# Designing a minibinder for ribosome-binding factor A

The target is ribosome-binding factor A from Chloroflexota, a bacterial protein that helps the small ribosomal subunit mature. The site spans a charged helical surface, neighbouring strands and loops, and a helix near the C-terminus.

Target sequence: MTTRRQERVADLLQEEISDLLQRKVRDPRLEFVTVTAVKVSHDLRHARVYVSHLGSEEEQQAALAGLQHAAGFLRHELRARLSLRRVPELTFVLDESIERGQRILELLHQIEGS

Starting binder, 63 residues: QREPSKREIMKRRLAEFYLKQIKKLEKKLERTSSPYRRRVLKRLIEQELKNYKAAMKMLAEMQ

At the start, binder helix 1 lies across target Thr34, Thr36, Leu54 and Ile98. Helix 2 runs from the target's acidic patch of Glu15, Glu16 and Asp19 toward its Phe32. Every structure here is computed, and every binding outcome is inferred from those models rather than measured.

Each candidate is made from the best design so far, called the baseline, and its changes carry forward only if it improves on that design.

## Lys11Glu and Asn51His

Is this variant predicted to be a stronger or weaker binder than the baseline?

Prediction: Much weaker. In helix 1, Lys11 rests against target Leu54 and hydrogen-bonds to its backbone, while Asn51 in helix 2 only grazes target Thr34 and Leu54. The candidate cannot be placed reliably on the target, and neither change can be blamed alone.

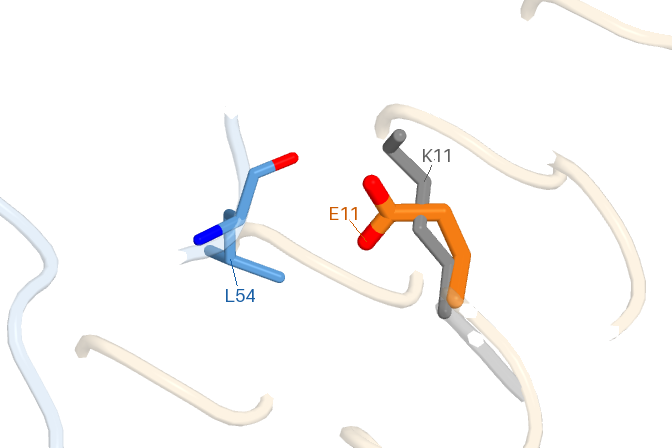
Lys11Glu overlaid on the baseline pose near target Leu54, with the old side chain gray, the new one orange and target residues blue. The close-ups each come from a single predicted structure, whose polar contacts are dashed; the text goes by what most predictions agree on, which may be fewer bonds.

## Arg7His and Ala54Gln

If the binder carried these changes, would its modelled binding get stronger?

Prediction: Yes, it would get stronger. On binder helix 2, Gln54 keeps alanine's contact with target Phe32 and also reaches target Leu54, so its extra length may help. His7 gives up arginine's faint contact with the target's Leu54 loop. Elsewhere, binder Asn51 gains a hydrogen bond to target Thr34, while Lys11 and Arg13 lose contacts. Both changes are kept.

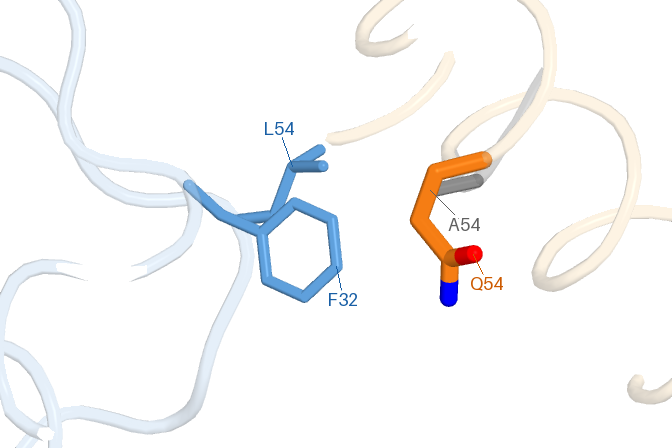
Ala54Gln with target Phe32 and Leu54.

## Leu41Arg

Is predicted binding impaired by Leu41Arg?

Prediction: Not at all; it's enhanced. Leu41 in helix 2 hardly reaches target Glu15, whereas arginine lies against it and forms a salt bridge. A long, positive side chain appears to suit this acidic patch, and Arg41 joins the baseline.

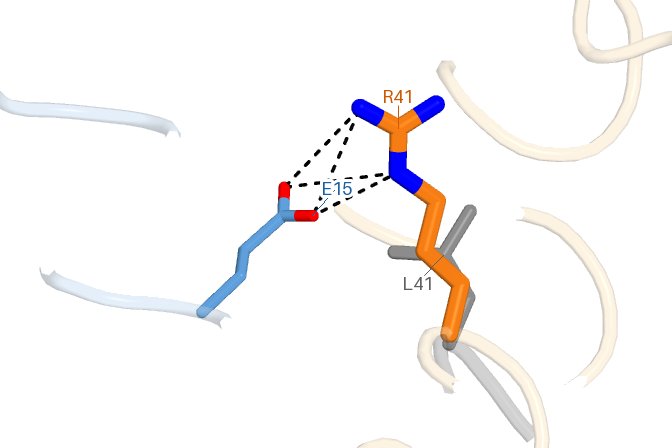
Leu41Arg with target Glu15.

## Phe17Ile

Is modelled binding lost with Phe17Ile?

Prediction: Yes, binding declines sharply. Phe17 in helix 1 covers target Thr34 and Thr36, and with isoleucine no dependable bound arrangement emerges. The shorter, branched side chain probably cannot span this strand as the flat ring does.

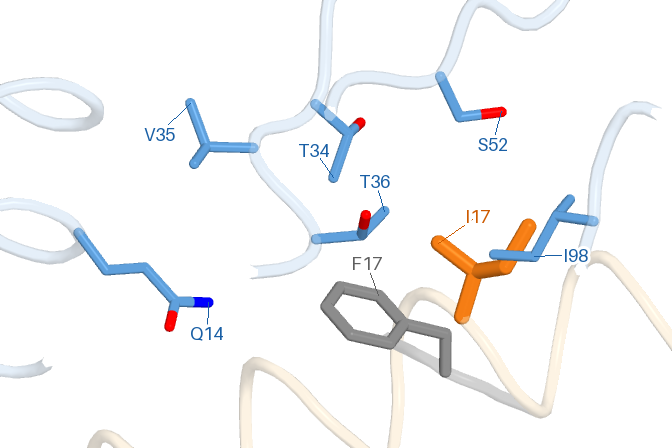
Phe17Ile overlaid on the baseline pose near target Thr34, Thr36 and Ile98.

## Tyr18Leu

Is the Tyr18Leu variant expected to bind more strongly or more weakly than the baseline?

Prediction: Far more weakly. Tyr18 in helix 1 touches target Thr34 and hydrogen-bonds to it. Leucine cannot make that bond, and the candidate's placement is uncertain, though this does not establish that the bond is essential.

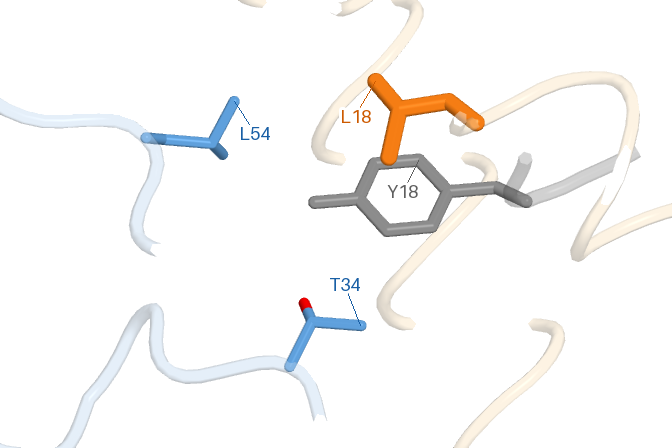
Tyr18Leu overlaid on the baseline pose near target Thr34 and Leu54.

## Met58Lys

If the binder carried Met58Lys, would its predicted binding get stronger?

Prediction: No, it would weaken greatly instead. Met58, near the end of helix 2, sits against target Leu54. Lysine meets target Phe32 instead as the binder shifts, separating binder Leu14 from target Ile98 and binder Gln54 from target Leu54. A charge seems poorly suited to this hydrophobic spot.

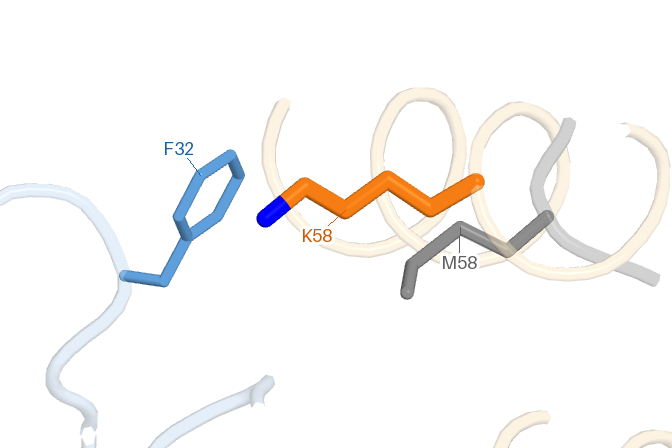
Met58Lys near target Phe32, with the baseline overlaid on the candidate's pose.

## Leu14His, Lys28His and Arg37Lys

Is computed binding impaired by these changes?

Prediction: Yes, impaired. Binder Lys28 forms a salt bridge with target Glu15, and Arg37 with target Glu15 and Glu16; their replacements keep none of these. In helix 1, His14 retains leucine's contacts with target Leu54 and Ile98 but trades Ser52 for Glu99. Lost charge pairing and added polarity among hydrophobic residues are both plausible causes.

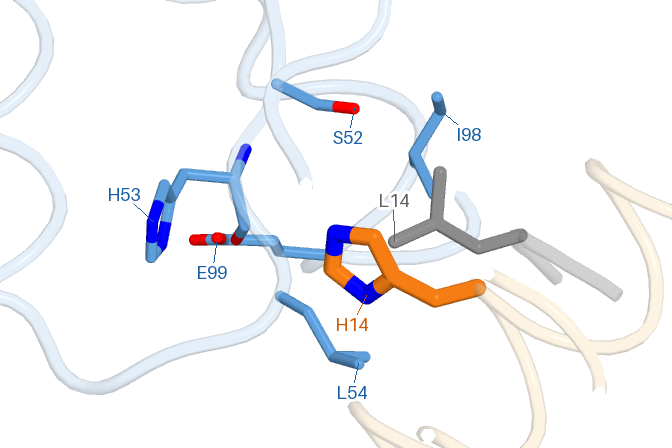
Leu14His with target Ser52, Leu54, Ile98 and Glu99.

## Lys28Arg and Arg43Tyr

Is predicted binding lost with this pair?

Prediction: Yes, binding declines steeply. In the baseline, Lys28 pairs with target Glu15, and Arg43 in helix 2 pairs with target Asp19 despite the target's nearby Arg23 and Arg81. The candidate yields no trustworthy complex. Tyrosine removes the attraction along with the repulsion, which may be costly, but the bulkier Arg28 could also contribute.

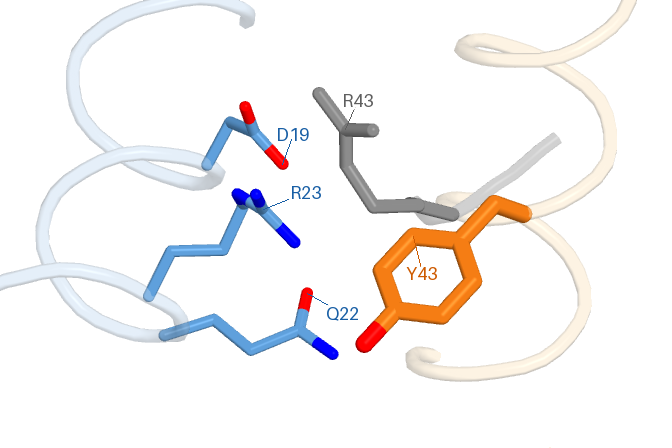
Arg43Tyr overlaid on the baseline pose near target Asp19, Gln22 and Arg23.

## Val40His

Is the Val40His variant modelled as a stronger or weaker binder than the baseline?

Prediction: Much weaker. Val40 in helix 2 sits against target Asp19, and with histidine the binder has no clear position. There may be too little room for a ring where these helices meet.

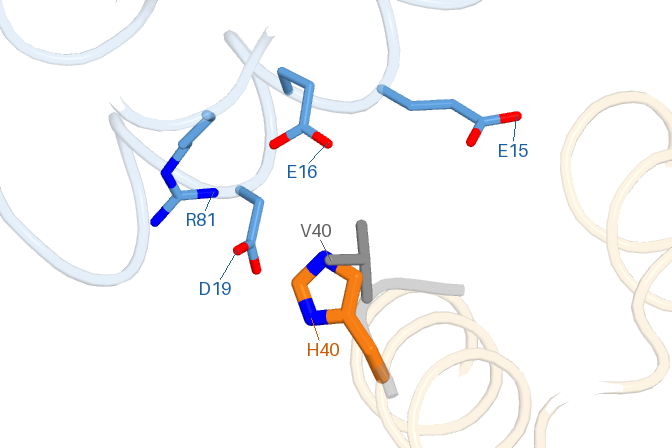
Val40His overlaid on the baseline pose near target Glu15, Glu16, Asp19 and Arg81.

## Phe17Met and Arg37Asp

If the binder carried this pair, would its computed binding get stronger?

Prediction: No, it would weaken greatly instead. The binder docks differently: position 17 leaves target Thr34 and Thr36 for Ser52, His53, Leu54 and Ile98. Binder Asp37 pairs with target Arg8, whereas arginine pairs with target Glu15 and Glu16. Losing the ring, repelling the acidic patch, or both could explain the move.

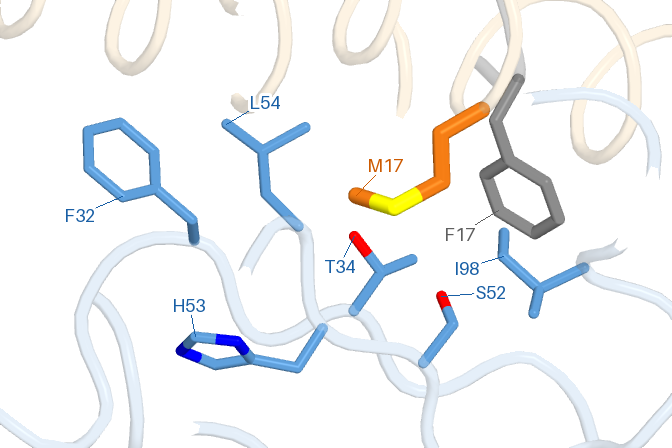
Phe17Met near target Thr34, Ser52, Leu54 and Ile98, with the baseline overlaid on the candidate's pose.

## Arg13Met

Is modelled binding impaired by Arg13Met?

Prediction: No, it's preserved. In this baseline, Arg13 of helix 1 has no consistent partner. Methionine touches target Gly101, apparently to little effect, so arginine stays.

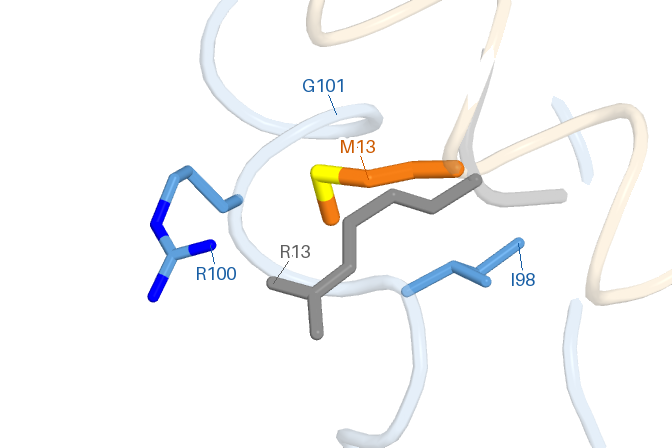
Arg13Met near target Ile98, Arg100 and Gly101, with the baseline overlaid on the candidate's pose.

## Lys11Leu

Is predicted binding lost with Lys11Leu?

Prediction: No, it's gained. Binder Lys11, whose hydrogen bond to the backbone of target Leu54 is present again in this baseline, gives way to a leucine that nestles against the same residue. Hydrophobic contact seems the better match. Binder His7 now bonds to that backbone and touches target Gly55, and binder Lys50 meets target Phe32. Leu11 is kept.

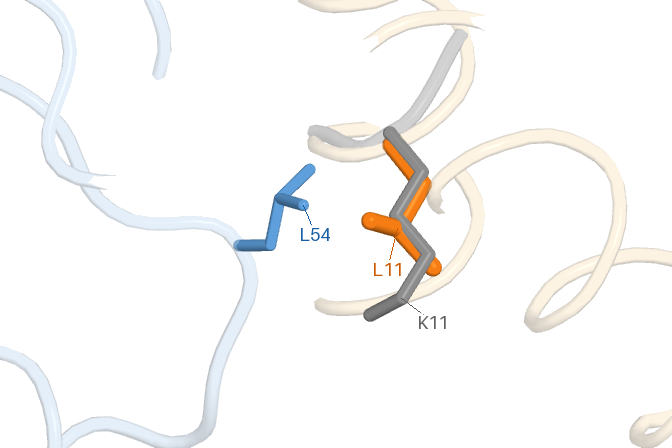
Lys11Leu with target Leu54.

## Met10Arg, Gln47Met and Glu48Tyr

Is this variant expected to be a stronger or weaker binder than the baseline?

Prediction: Stronger. In helix 1, Met10 simply touches target Leu54 and Glu99. Arginine hydrogen-bonds to target Gln60 and the backbone of His53 and Gly55, lies against Ile98 and forms a salt bridge with Glu99. In helix 2, Met47 keeps glutamine's contact with target Gln22, and Tyr48 only brushes target Ser18. Binder Leu14 gains target Thr34, while Lys50 leaves target Phe32. All three changes carry forward, with none isolated as the cause.

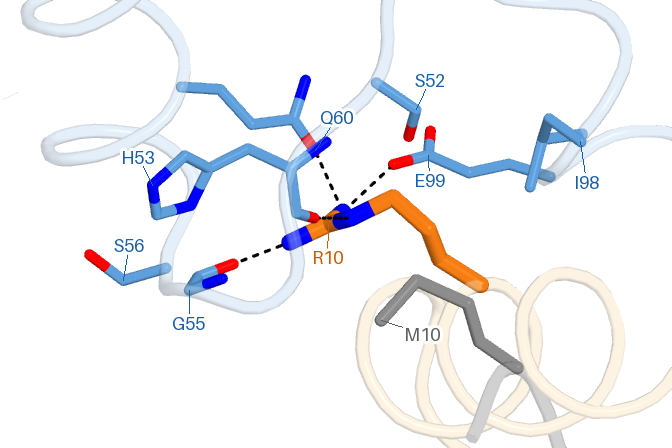
Met10Arg with target His53, Gly55, Gln60, Ile98 and Glu99.

## Glu16Asp and Leu44Arg

If the binder carried these changes, would its predicted binding get stronger?

Prediction: No, it would weaken instead. Leu44 in helix 2 fits against target Glu15, Ser18 and Asp19. Arginine forms a salt bridge with Glu15 but leaves the others, perhaps a poor trade. Binder position 16 has no stable contact either way. Other helix 2 residues gain contacts while binder His7 releases the target's Leu54 loop, so the cause is uncertain.

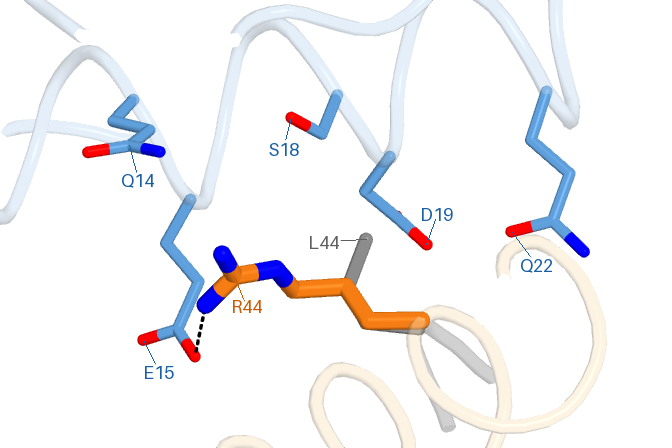
Leu44Arg with target Glu15, Ser18 and Asp19.

## Tyr18Ala, Tyr36Arg and Gln54Ile

Is computed binding impaired by this combination?

Prediction: No, it's preserved. Binder Ala18 loses tyrosine's contacts with target Thr34 and Leu54. In helix 2, Arg36 replaces a hydrogen bond to target Glu16 with a salt bridge, while neighbouring Arg37 loses its own bridges. Binder Ile54 touches target Phe32 and Leu54 as glutamine does. The changes may offset one another, but the contacts do not explain why alanine is tolerated at 18 when leucine is not. The baseline stands.

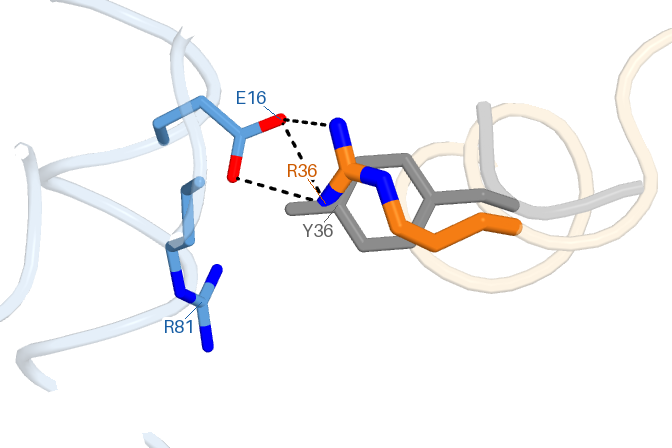
Tyr36Arg with target Glu16 and Arg81.

## Arg10Ile

Is modelled binding lost with Arg10Ile?

Prediction: No, it's preserved. Isoleucine drops arginine's hydrogen bonds and salt bridge, retaining only target Ile98, while binder Lys6 comes against target Glu99. That polar network thus appears dispensable, although Arg10 remains in the baseline.

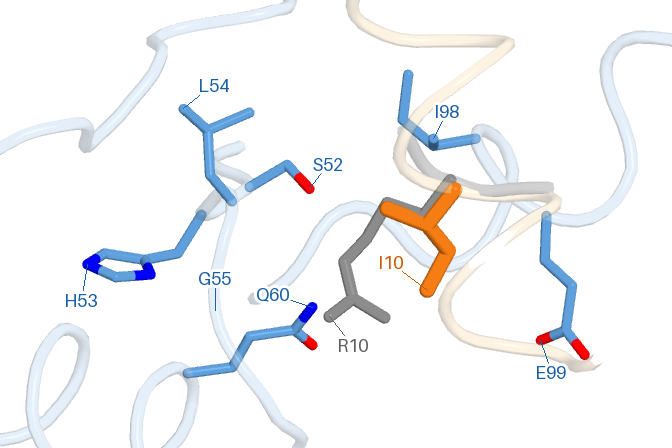
Arg10Ile with target His53, Gly55, Gln60, Ile98 and Glu99.

## Ile9Leu, Arg13Tyr and Phe17Thr

Is this variant predicted to be a stronger or weaker binder than the baseline?

Prediction: Weaker. Along helix 1, Leu9 keeps target Gln102 and trades Glu99 for Leu105, Tyr13 adds a hydrogen bond to target Ser97, and Arg10 fits less closely against target Glu99. Binder Thr17 loses the ring's contacts with target Thr34 and Thr36. That loss is a likely cause, given Phe17Ile, though it is not isolated here.

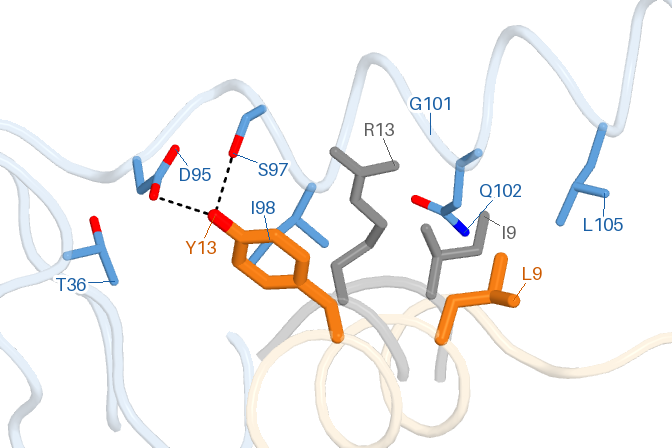
Arg13Tyr and Ile9Leu with target Ser97, Ile98, Gln102 and Leu105.

## What this target wants from a binder

The best design carries Arg7His, Met10Arg, Lys11Leu, Leu41Arg, Gln47Met, Glu48Tyr and Ala54Gln. It is predicted to bind far better than the start, with a confidently modelled interface.

Final binder: QREPSKHEIRLRRLAEFYLKQIKKLEKKLERTSSPYRRRVRKRLIEMYLKNYKQAMKMLAEMQ

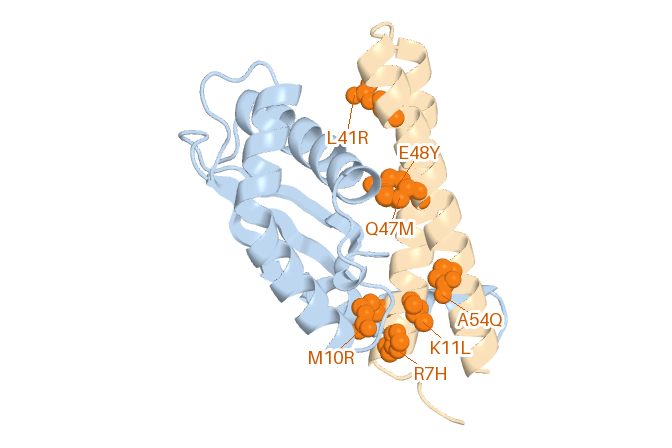
The final complex, with the target pale blue, the binder pale orange and side chains that differ from the start as orange spheres.

Over the target's strands and Leu54 loop, the predictions favor hydrophobic binder residues: Leu11, Leu14, Met58 and the aromatic Phe17, whose replacement fares worse in every candidate tried. Tyrosine suits binder position 18, though alanine is tolerated in one combination. Binder positions 10 and 13 accept either charged or hydrophobic side chains.

At the target's acidic patch, the predictions favor positive binder residues, Lys28, Arg37, Arg41 and Arg43, around the nonpolar Val40 and Leu44. Among these charges, only Arg41 is tested alone.

The predictions argue against histidine at binder position 40, lysine at 58 and leucine at 18. Less certainly, because the changes come in combinations, they also disfavor acidic residues at 11 or 37, removing the charge at 28 or 43, and arginine at 44.